Q: The target is ZapA, a cell division protein from Aerococcaceae: MERNLRFKAKIAGKEYTIVGQKSALHLNSVVDIVNNQLQQLTELTPELSNEDRSILMSVNAISDQLMKEQQILELEKEIEQLKTQIESKQSARPNYSRRDQSNSHQVPYERE

The starting antibody Fv is: VH: QITLKESGPTLVKPTQTLTLTCTVSGFSMKNSGIHWIRQPPGKALEWLGVIFYGGKKFYNAAFMSRLTITKDNSKNQVVLTMNNMDPVDTATYYCARAVHYAHPLDYWGQGTLVTVSS VL: DIQMTQSPSSLSASVGDRVTITCKASQDISDNLAWYQQKPGKAPKLLIYDAKKLHTGVPDRFSGSGYGTDFTFTISSLQPEDIATYFCQQNDDTSVTFGQGTKLEIK

Predicted starting complex, target first:
């Protein structure tokens, strides 16, 4: 059974209760980042309400998340390609493995 | 290529103030908490405090009255200041990185031994 | 502060033995526990985080388990290079605390 933490956070001068599985140490780090980003937005857009700046921060956070998810997918592909290369070198023999159509540019070599 | 290195005096007299600098390289402090930990010879690790990306600090209550952690992002440095040193404060002092979440300390400096004696 | 109690404080075992070290938290810390290896004169090295996840580059003979207050660190087959002191650490509370350490020696 997983523990739920009820964590009190002060964000832009207001108190919130965050409930979840994450540690207080983790949540303190997240709240620090959030407050820093809201402060930066306050300096850039002093005429906006706190509500509007929070919405902008949320958009920026989701944009960053999507970019990071794409980076993870690209890194996972690179890891799989490197694993395949290592396995080919370790088991290189005249017996040629069938090529996946997604990797149609791979060409057999004459020597190991 | 991620490195942390502690620098500062290795000998301090009782009552003096210790100032140690942690110089970091190969990562952005924007995504990391920097912790200070010490280890008296032959004894357990003692956590001293942390400074987060935004500058928020937390200290071990046992040292809070004489401990200050600051950072200078332009120099990639985190500074520990500890007032009123005593021979019991003789220890190896480490700085260490917590990746993104102020979580496990995945990279540590080599440590610097600070001896407090007259 | 959350107190972390390790057992035993020291132990001696032979190459090839299974080694088990335990760590008990004074309150529920979920899986927010890490294990470190420290060789004499060196900084600690992270082995395990989130109670059971191996850090990058750590041999799979090292393992961890537990949730809540009771945690176990295991070396499945002890090697000569595993001579070190081992520490647990809770990272649930912002006030981080370490266990007192377990000194491991080889017979």

How does it sit?

A: Numbering sequentially along each chain, heavy CDR-H2 and CDR-H3 lie against a target helix from His26 to Asn36. Light Asp92 forms a salt bridge with target Arg3 and backbone hydrogen bonds with target Ala24 and Leu25. All structures and binding changes here are computed, not measured. A mutant replaces the current lead only when predicted to improve on it.

Q: Does light aspartate 92 to histidine cost any binding?

A: Yes, a large loss is predicted. The mutant has no reliable pose, and histidine lacks the negative charge that probably holds target Arg3.

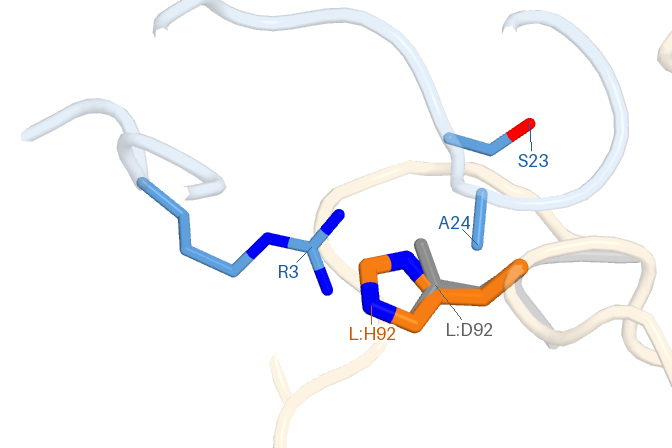
Light aspartate 92 (gray) to histidine (orange), with target Arg3, Ser23 and Ala24 (blue). Dashes in these pictures mark polar contacts in a single prediction; the text follows the consensus of the predictions, so the two can differ.

Q: Is light serine 30 to glutamine better, worse or a tie?

A: Worse, by prediction. Serine in CDR-L1 only grazes target Arg3, which hardly explains why the pose becomes uncertain.

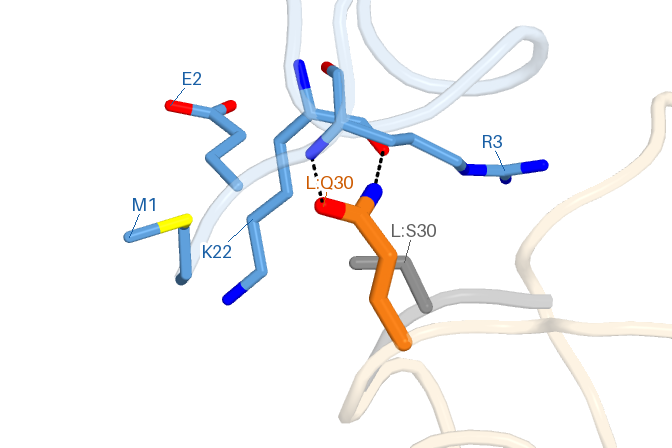
Light serine 30 to glutamine, with target Met1, Glu2, Arg3 and Lys22.

Q: Does heavy alanine 102 to proline bind less or more avidly than the current lead?

A: Less avidly, as modelled. Alanine makes no lasting target contact, yet the mutant has no dependable pose. Proline may distort CDR-H3.

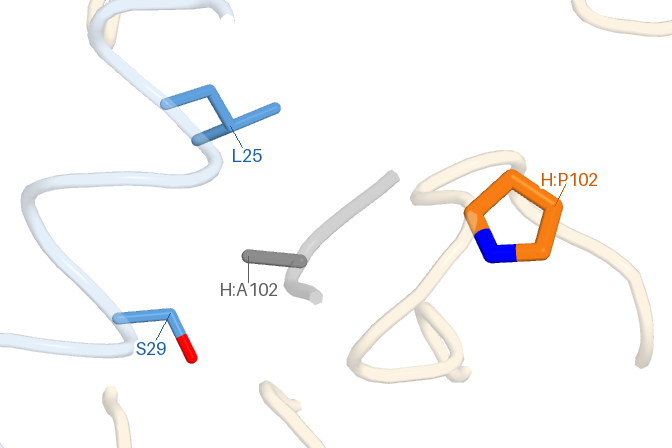
Heavy alanine 102 to proline, with target Leu25 and Ser29.

Q: Is there a cost to light isoleucine 29 to asparagine?

A: Yes, predicted binding falls sharply, with no clear pose. Isoleucine only brushes target Arg3, so its hydrophobic bulk may instead support CDR-L1.

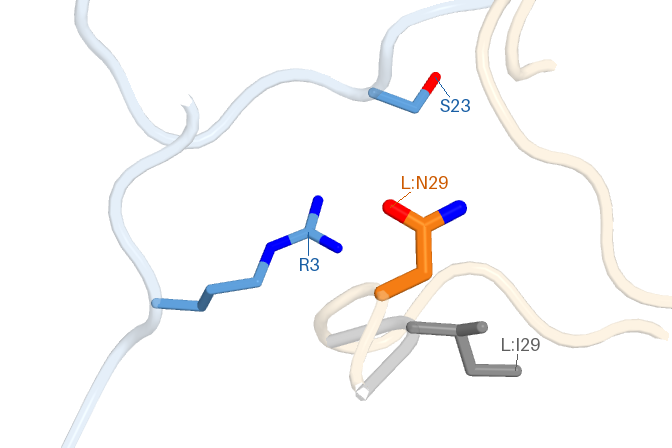
Light isoleucine 29 to asparagine, with target Arg3 and Ser23.

Q: How would you tag light valine 96 to tyrosine?

A: Worse, as computed. Valine in CDR-L3 just reaches target Leu25. The mutant cannot be placed reliably, perhaps because the ring is too bulky.

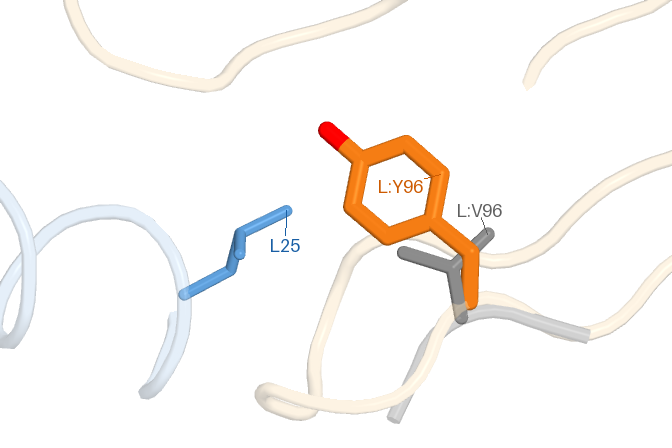
Light valine 96 to tyrosine, with target Leu25.

Q: Is heavy alanine 102 to leucine a weaker or stronger binder?

A: Weaker in prediction, with an uncertain pose. Since alanine has no steady contact and proline also loses, this spot may need a small residue.

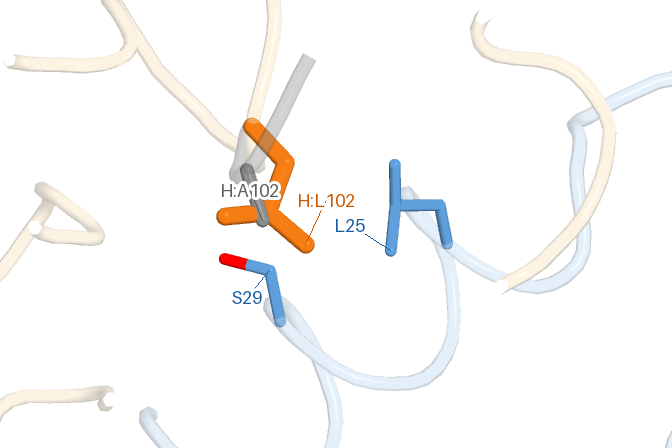
Heavy alanine 102 to leucine, with target Leu25 and Ser29.

Q: Does light asparagine 91 to threonine cost anything?

A: No, it gains predicted binding and becomes the current lead. Either CDR-L3 residue merely skims target Ser23 and Leu25. Elsewhere, the heavy Tyr101 backbone gains a hydrogen bond to target His26, while the heavy His100 backbone loses one to target Ser29, suggesting an indirect effect.

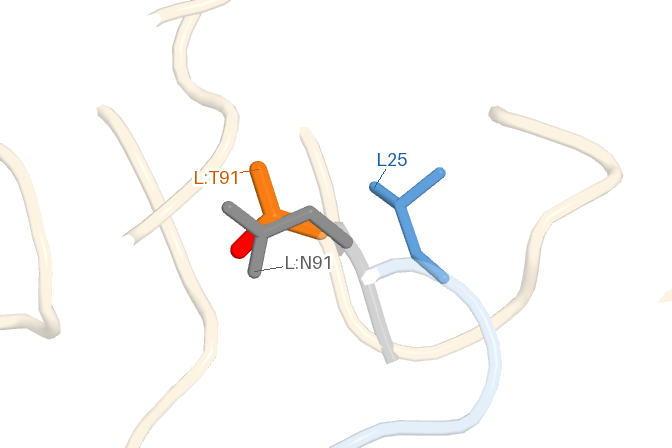
Light asparagine 91 to threonine, with target Leu25.

Q: Better, worse or a tie for light aspartate 92 to leucine?

A: Far worse in prediction, with no settled pose. Like histidine, leucine cannot keep the salt bridge to target Arg3, which again points to charge.

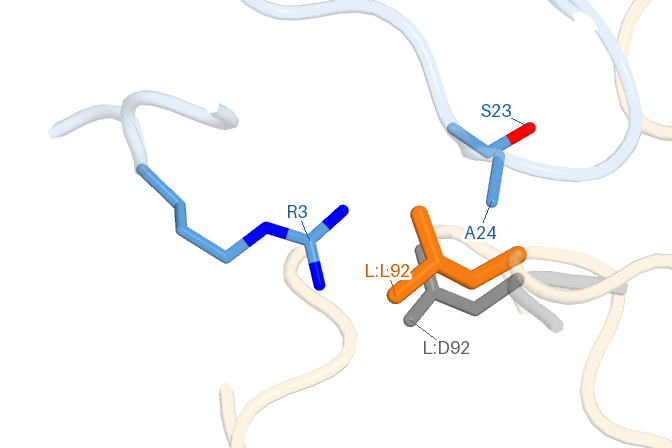
Light aspartate 92 to leucine, with target Arg3, Ser23 and Ala24.

Q: Does light threonine 91 to serine bind less or more avidly?

A: Much less avidly, as modelled. The faint contacts with target Ser23 and Leu25 persist, but heavy Tyr101 loses its hydrogen bond to target His26. Threonine's branched shape may brace the loops better than serine or asparagine.

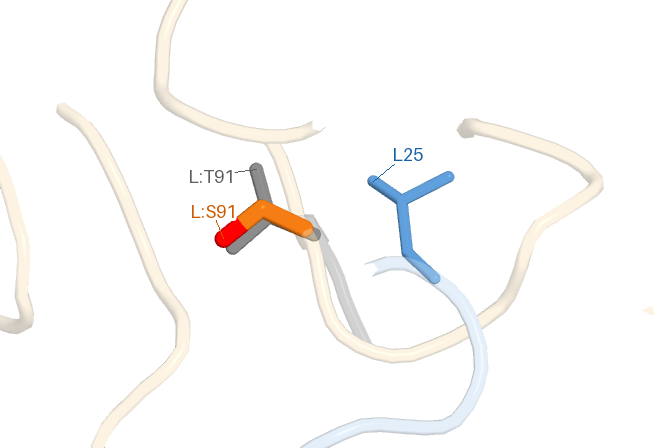
Light threonine 91 to serine, with target Leu25.

Q: Do we lose binding with heavy histidine 103 to serine?

A: Yes, a great deal, by prediction. Histidine rests against target Leu25 and His26 and hydrogen bonds to the latter. Serine is probably too short for that, and no clear pose emerges.

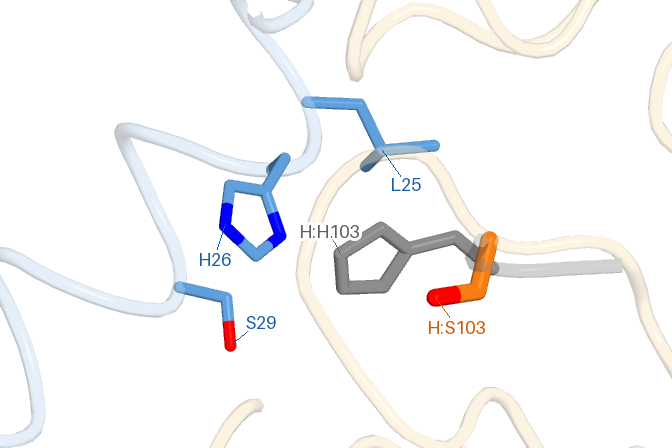
Heavy histidine 103 to serine, with target Leu25, His26 and Ser29.

Q: What tag fits heavy phenylalanine 58 to proline plus light threonine 91 to arginine?

A: Far worse, as computed, with an unreliable pose. The mutant removes a ring lying against target Asn28 and puts a long, charged side chain near target Leu25. Either substitution could be responsible.

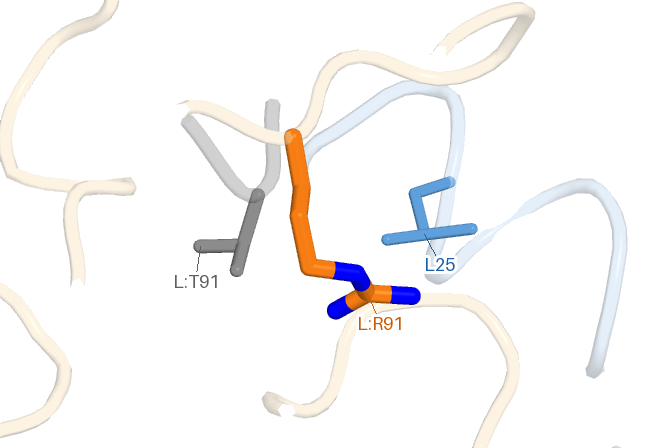
Light threonine 91 to arginine, with target Leu25.

Q: Is binding looser or tighter with heavy proline 104 to alanine plus light asparagine 32 to tyrosine?

A: Tighter in prediction, so both join the current lead. Asparagine only grazes target Arg3 and Ser23, whereas tyrosine lies against target Lys22 and Ser23 and hydrogen bonds to the target Gln21 backbone. Heavy position 104 has no steady contact either way. The pose shifts, and heavy Tyr101 loses its hydrogen bond to target His26. Tyrosine's reach plausibly helps, but neither substitution is tested alone.

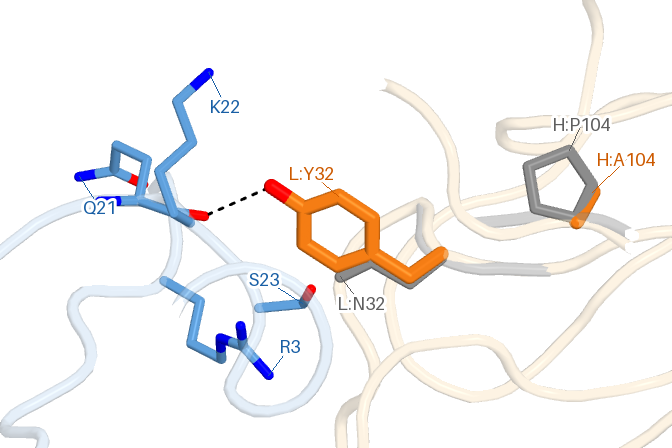
Light asparagine 32 to tyrosine and heavy proline 104 to alanine, with target Arg3, Gln21, Lys22 and Ser23.

Q: Does heavy glycine 54 to serine carry a cost?

A: Yes, a large predicted one. Serine makes its own hydrogen bond to target Asp32 in place of glycine's backbone bond, but the pose moves and heavy Lys56 loses its hold on that residue. This CDR-H2 turn may need glycine's flexibility.

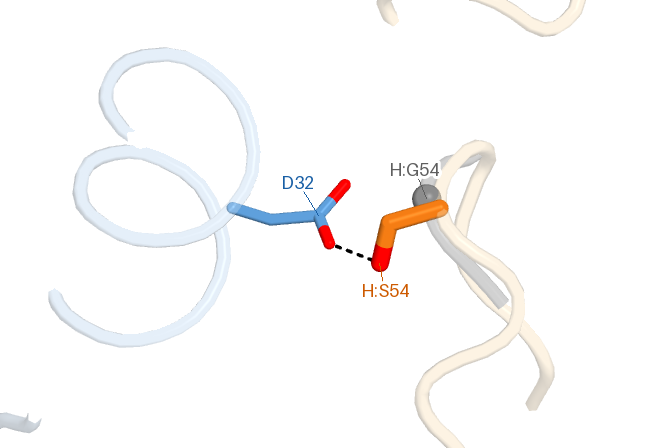
Heavy glycine 54 to serine, with target Asp32.

Q: How would you rate light serine 30 to arginine with light aspartate 93 to proline?

A: Far worse, as modelled, with no trustworthy pose. The originals only brush target Arg3 and Leu25, respectively. Arginine might repel target Arg3, or proline might bend CDR-L3; the effects cannot be separated.

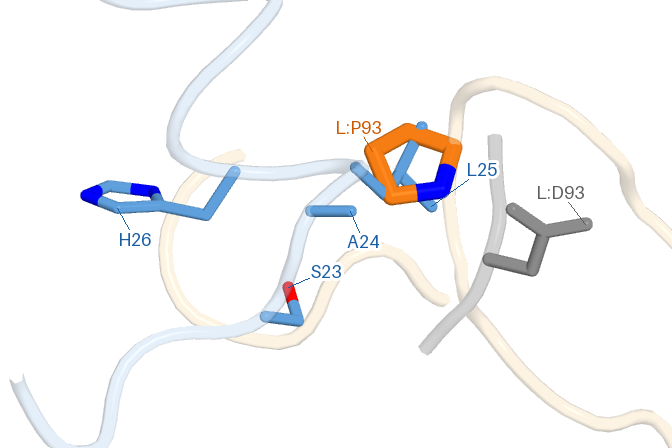
Light aspartate 93 to proline, with target Ser23, Ala24, Leu25 and His26.

Q: Take heavy phenylalanine 52 to glutamate, lysine 56 to tyrosine and phenylalanine 58 to leucine together. Less or more avid?

A: Much less avid, by prediction. Packing by the two phenylalanines across target Asn28, Ser29 and Asp32 gives way to glancing contacts. Tyrosine still meets target Asp32, but without the backbone hydrogen bond. In the shifted pose, heavy Tyr53 gains contact with target Ile33, while light Thr94 loses its hydrogen bond to target Asn28. Lost aromatic packing may matter, though no single substitution can be blamed.

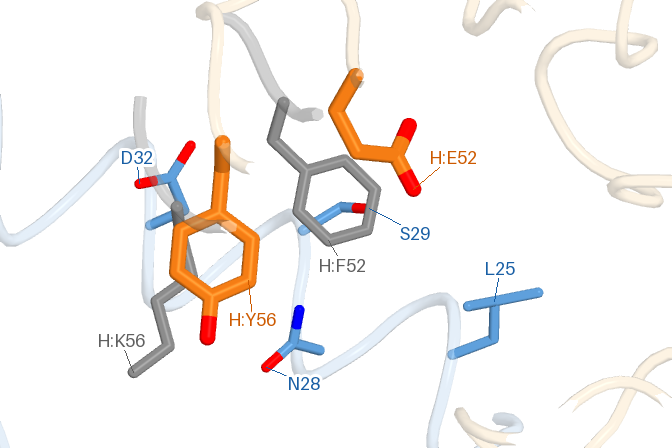
Heavy phenylalanine 52 to glutamate and lysine 56 to tyrosine, with target Leu25, Asn28, Ser29 and Asp32.

Q: Does heavy glycine 55 to serine cost us anything?

A: No, predicted binding roughly holds, and the current lead keeps glycine. Both residues only skim target Asp32.

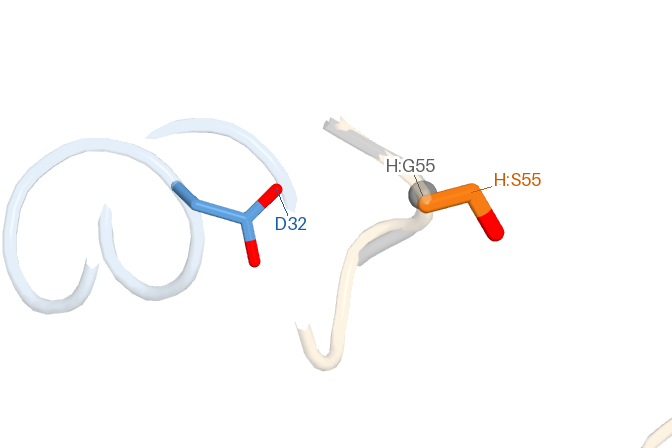
Heavy glycine 55 to serine, with target Asp32.

Q: Better, worse or a tie for heavy tyrosine 53 to valine?

A: Better, as computed, making it the current lead. Tyrosine by now only grazes target Asp32 and Asn36. Valine nestles against target Ile33, and its backbone hydrogen bonds to target Asp32. The pose shifts, bringing heavy Phe52 against target Leu25. A compact hydrophobic residue may let the loop sit closer.

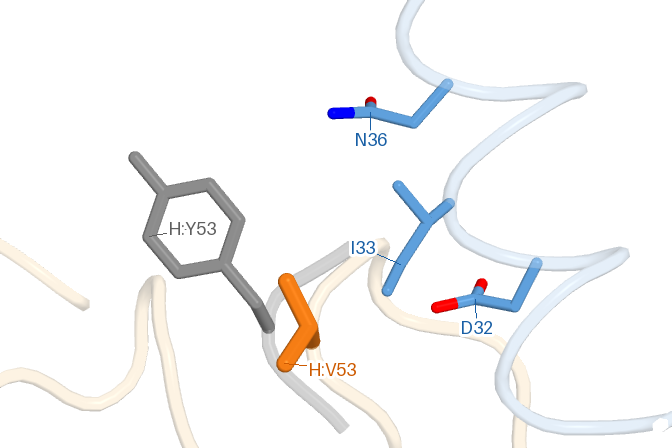
Heavy tyrosine 53 to valine, with target Asp32, Ile33 and Asn36.

Q: Does the mutant with heavy glycine 33 to isoleucine, valine 99 to histidine and tyrosine 101 to threonine bind less or more avidly?

A: More avidly in prediction, so all three are kept. Isoleucine in CDR-H1 newly brushes target Ser29, heavy position 99 still has no steady contact, and threonine rests on target His26 as tyrosine does. These contacts do not explain the gain.

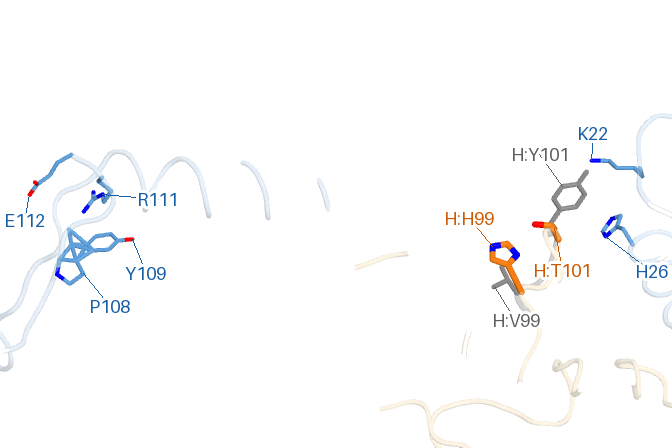
Heavy tyrosine 101 to threonine and valine 99 to histidine, with target residues including Lys22, His26 and Tyr109.

Q: Which design is best overall?

A: It combines light Tyr32 and Thr91 with heavy Ile33, Val53, His99, Thr101 and Ala104. Its modelled interface is confident, and its predicted binding is far better than the start's. Its sequence is: VH: QITLKESGPTLVKPTQTLTLTCTVSGFSMKNSIIHWIRQPPGKALEWLGVIFVGGKKFYNAAFMSRLTITKDNSKNQVVLTMNNMDPVDTATYYCARAHHTAHALDYWGQGTLVTVSS VL: DIQMTQSPSSLSASVGDRVTITCKASQDISDYLAWYQQKPGKAPKLLIYDAKKLHTGVPDRFSGSGYGTDFTFTISSLQPEDIATYFCQQTDDTSVTFGQGTKLEIK

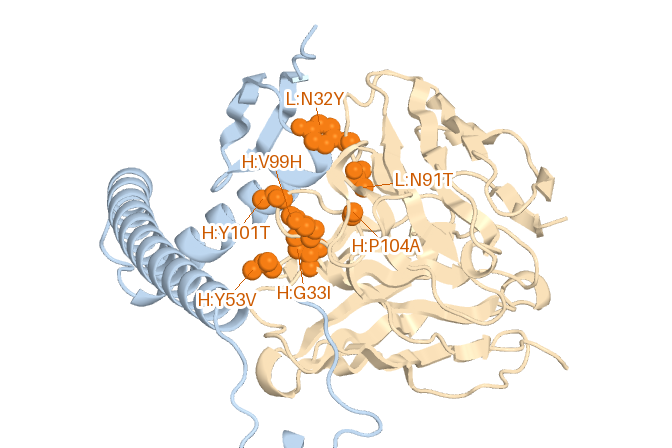
The final complex, with the target pale blue, the binder pale orange and side chains that differ from the start as orange spheres.

Q: What does this target want from a binder?

A: Along the helix, the predictions favor aromatic heavy Phe52 and Phe58 around target Asn28, compact heavy Val53 against target Ile33, and backbone hydrogen bonds from heavy Val53, Gly54 and Lys56 to target Asp32. Heavy His103 offers target His26 a polar ring, and light Thr94 hydrogen bonds to target Asn28.

Toward the target's loops, they favor negatively charged light Asp92 for target Arg3 and small, branched light Thr91. Light Tyr32, introduced alongside heavy Ala104, covers target Gln21 to Ser23.

They disfavor removing that negative charge, placing serine at heavy 54, heavy 103 or light 91, making light Ile29 polar, and enlarging heavy Ala102, light Ser30 or light Val96. Even residues with little target contact can matter, probably by shaping the loops.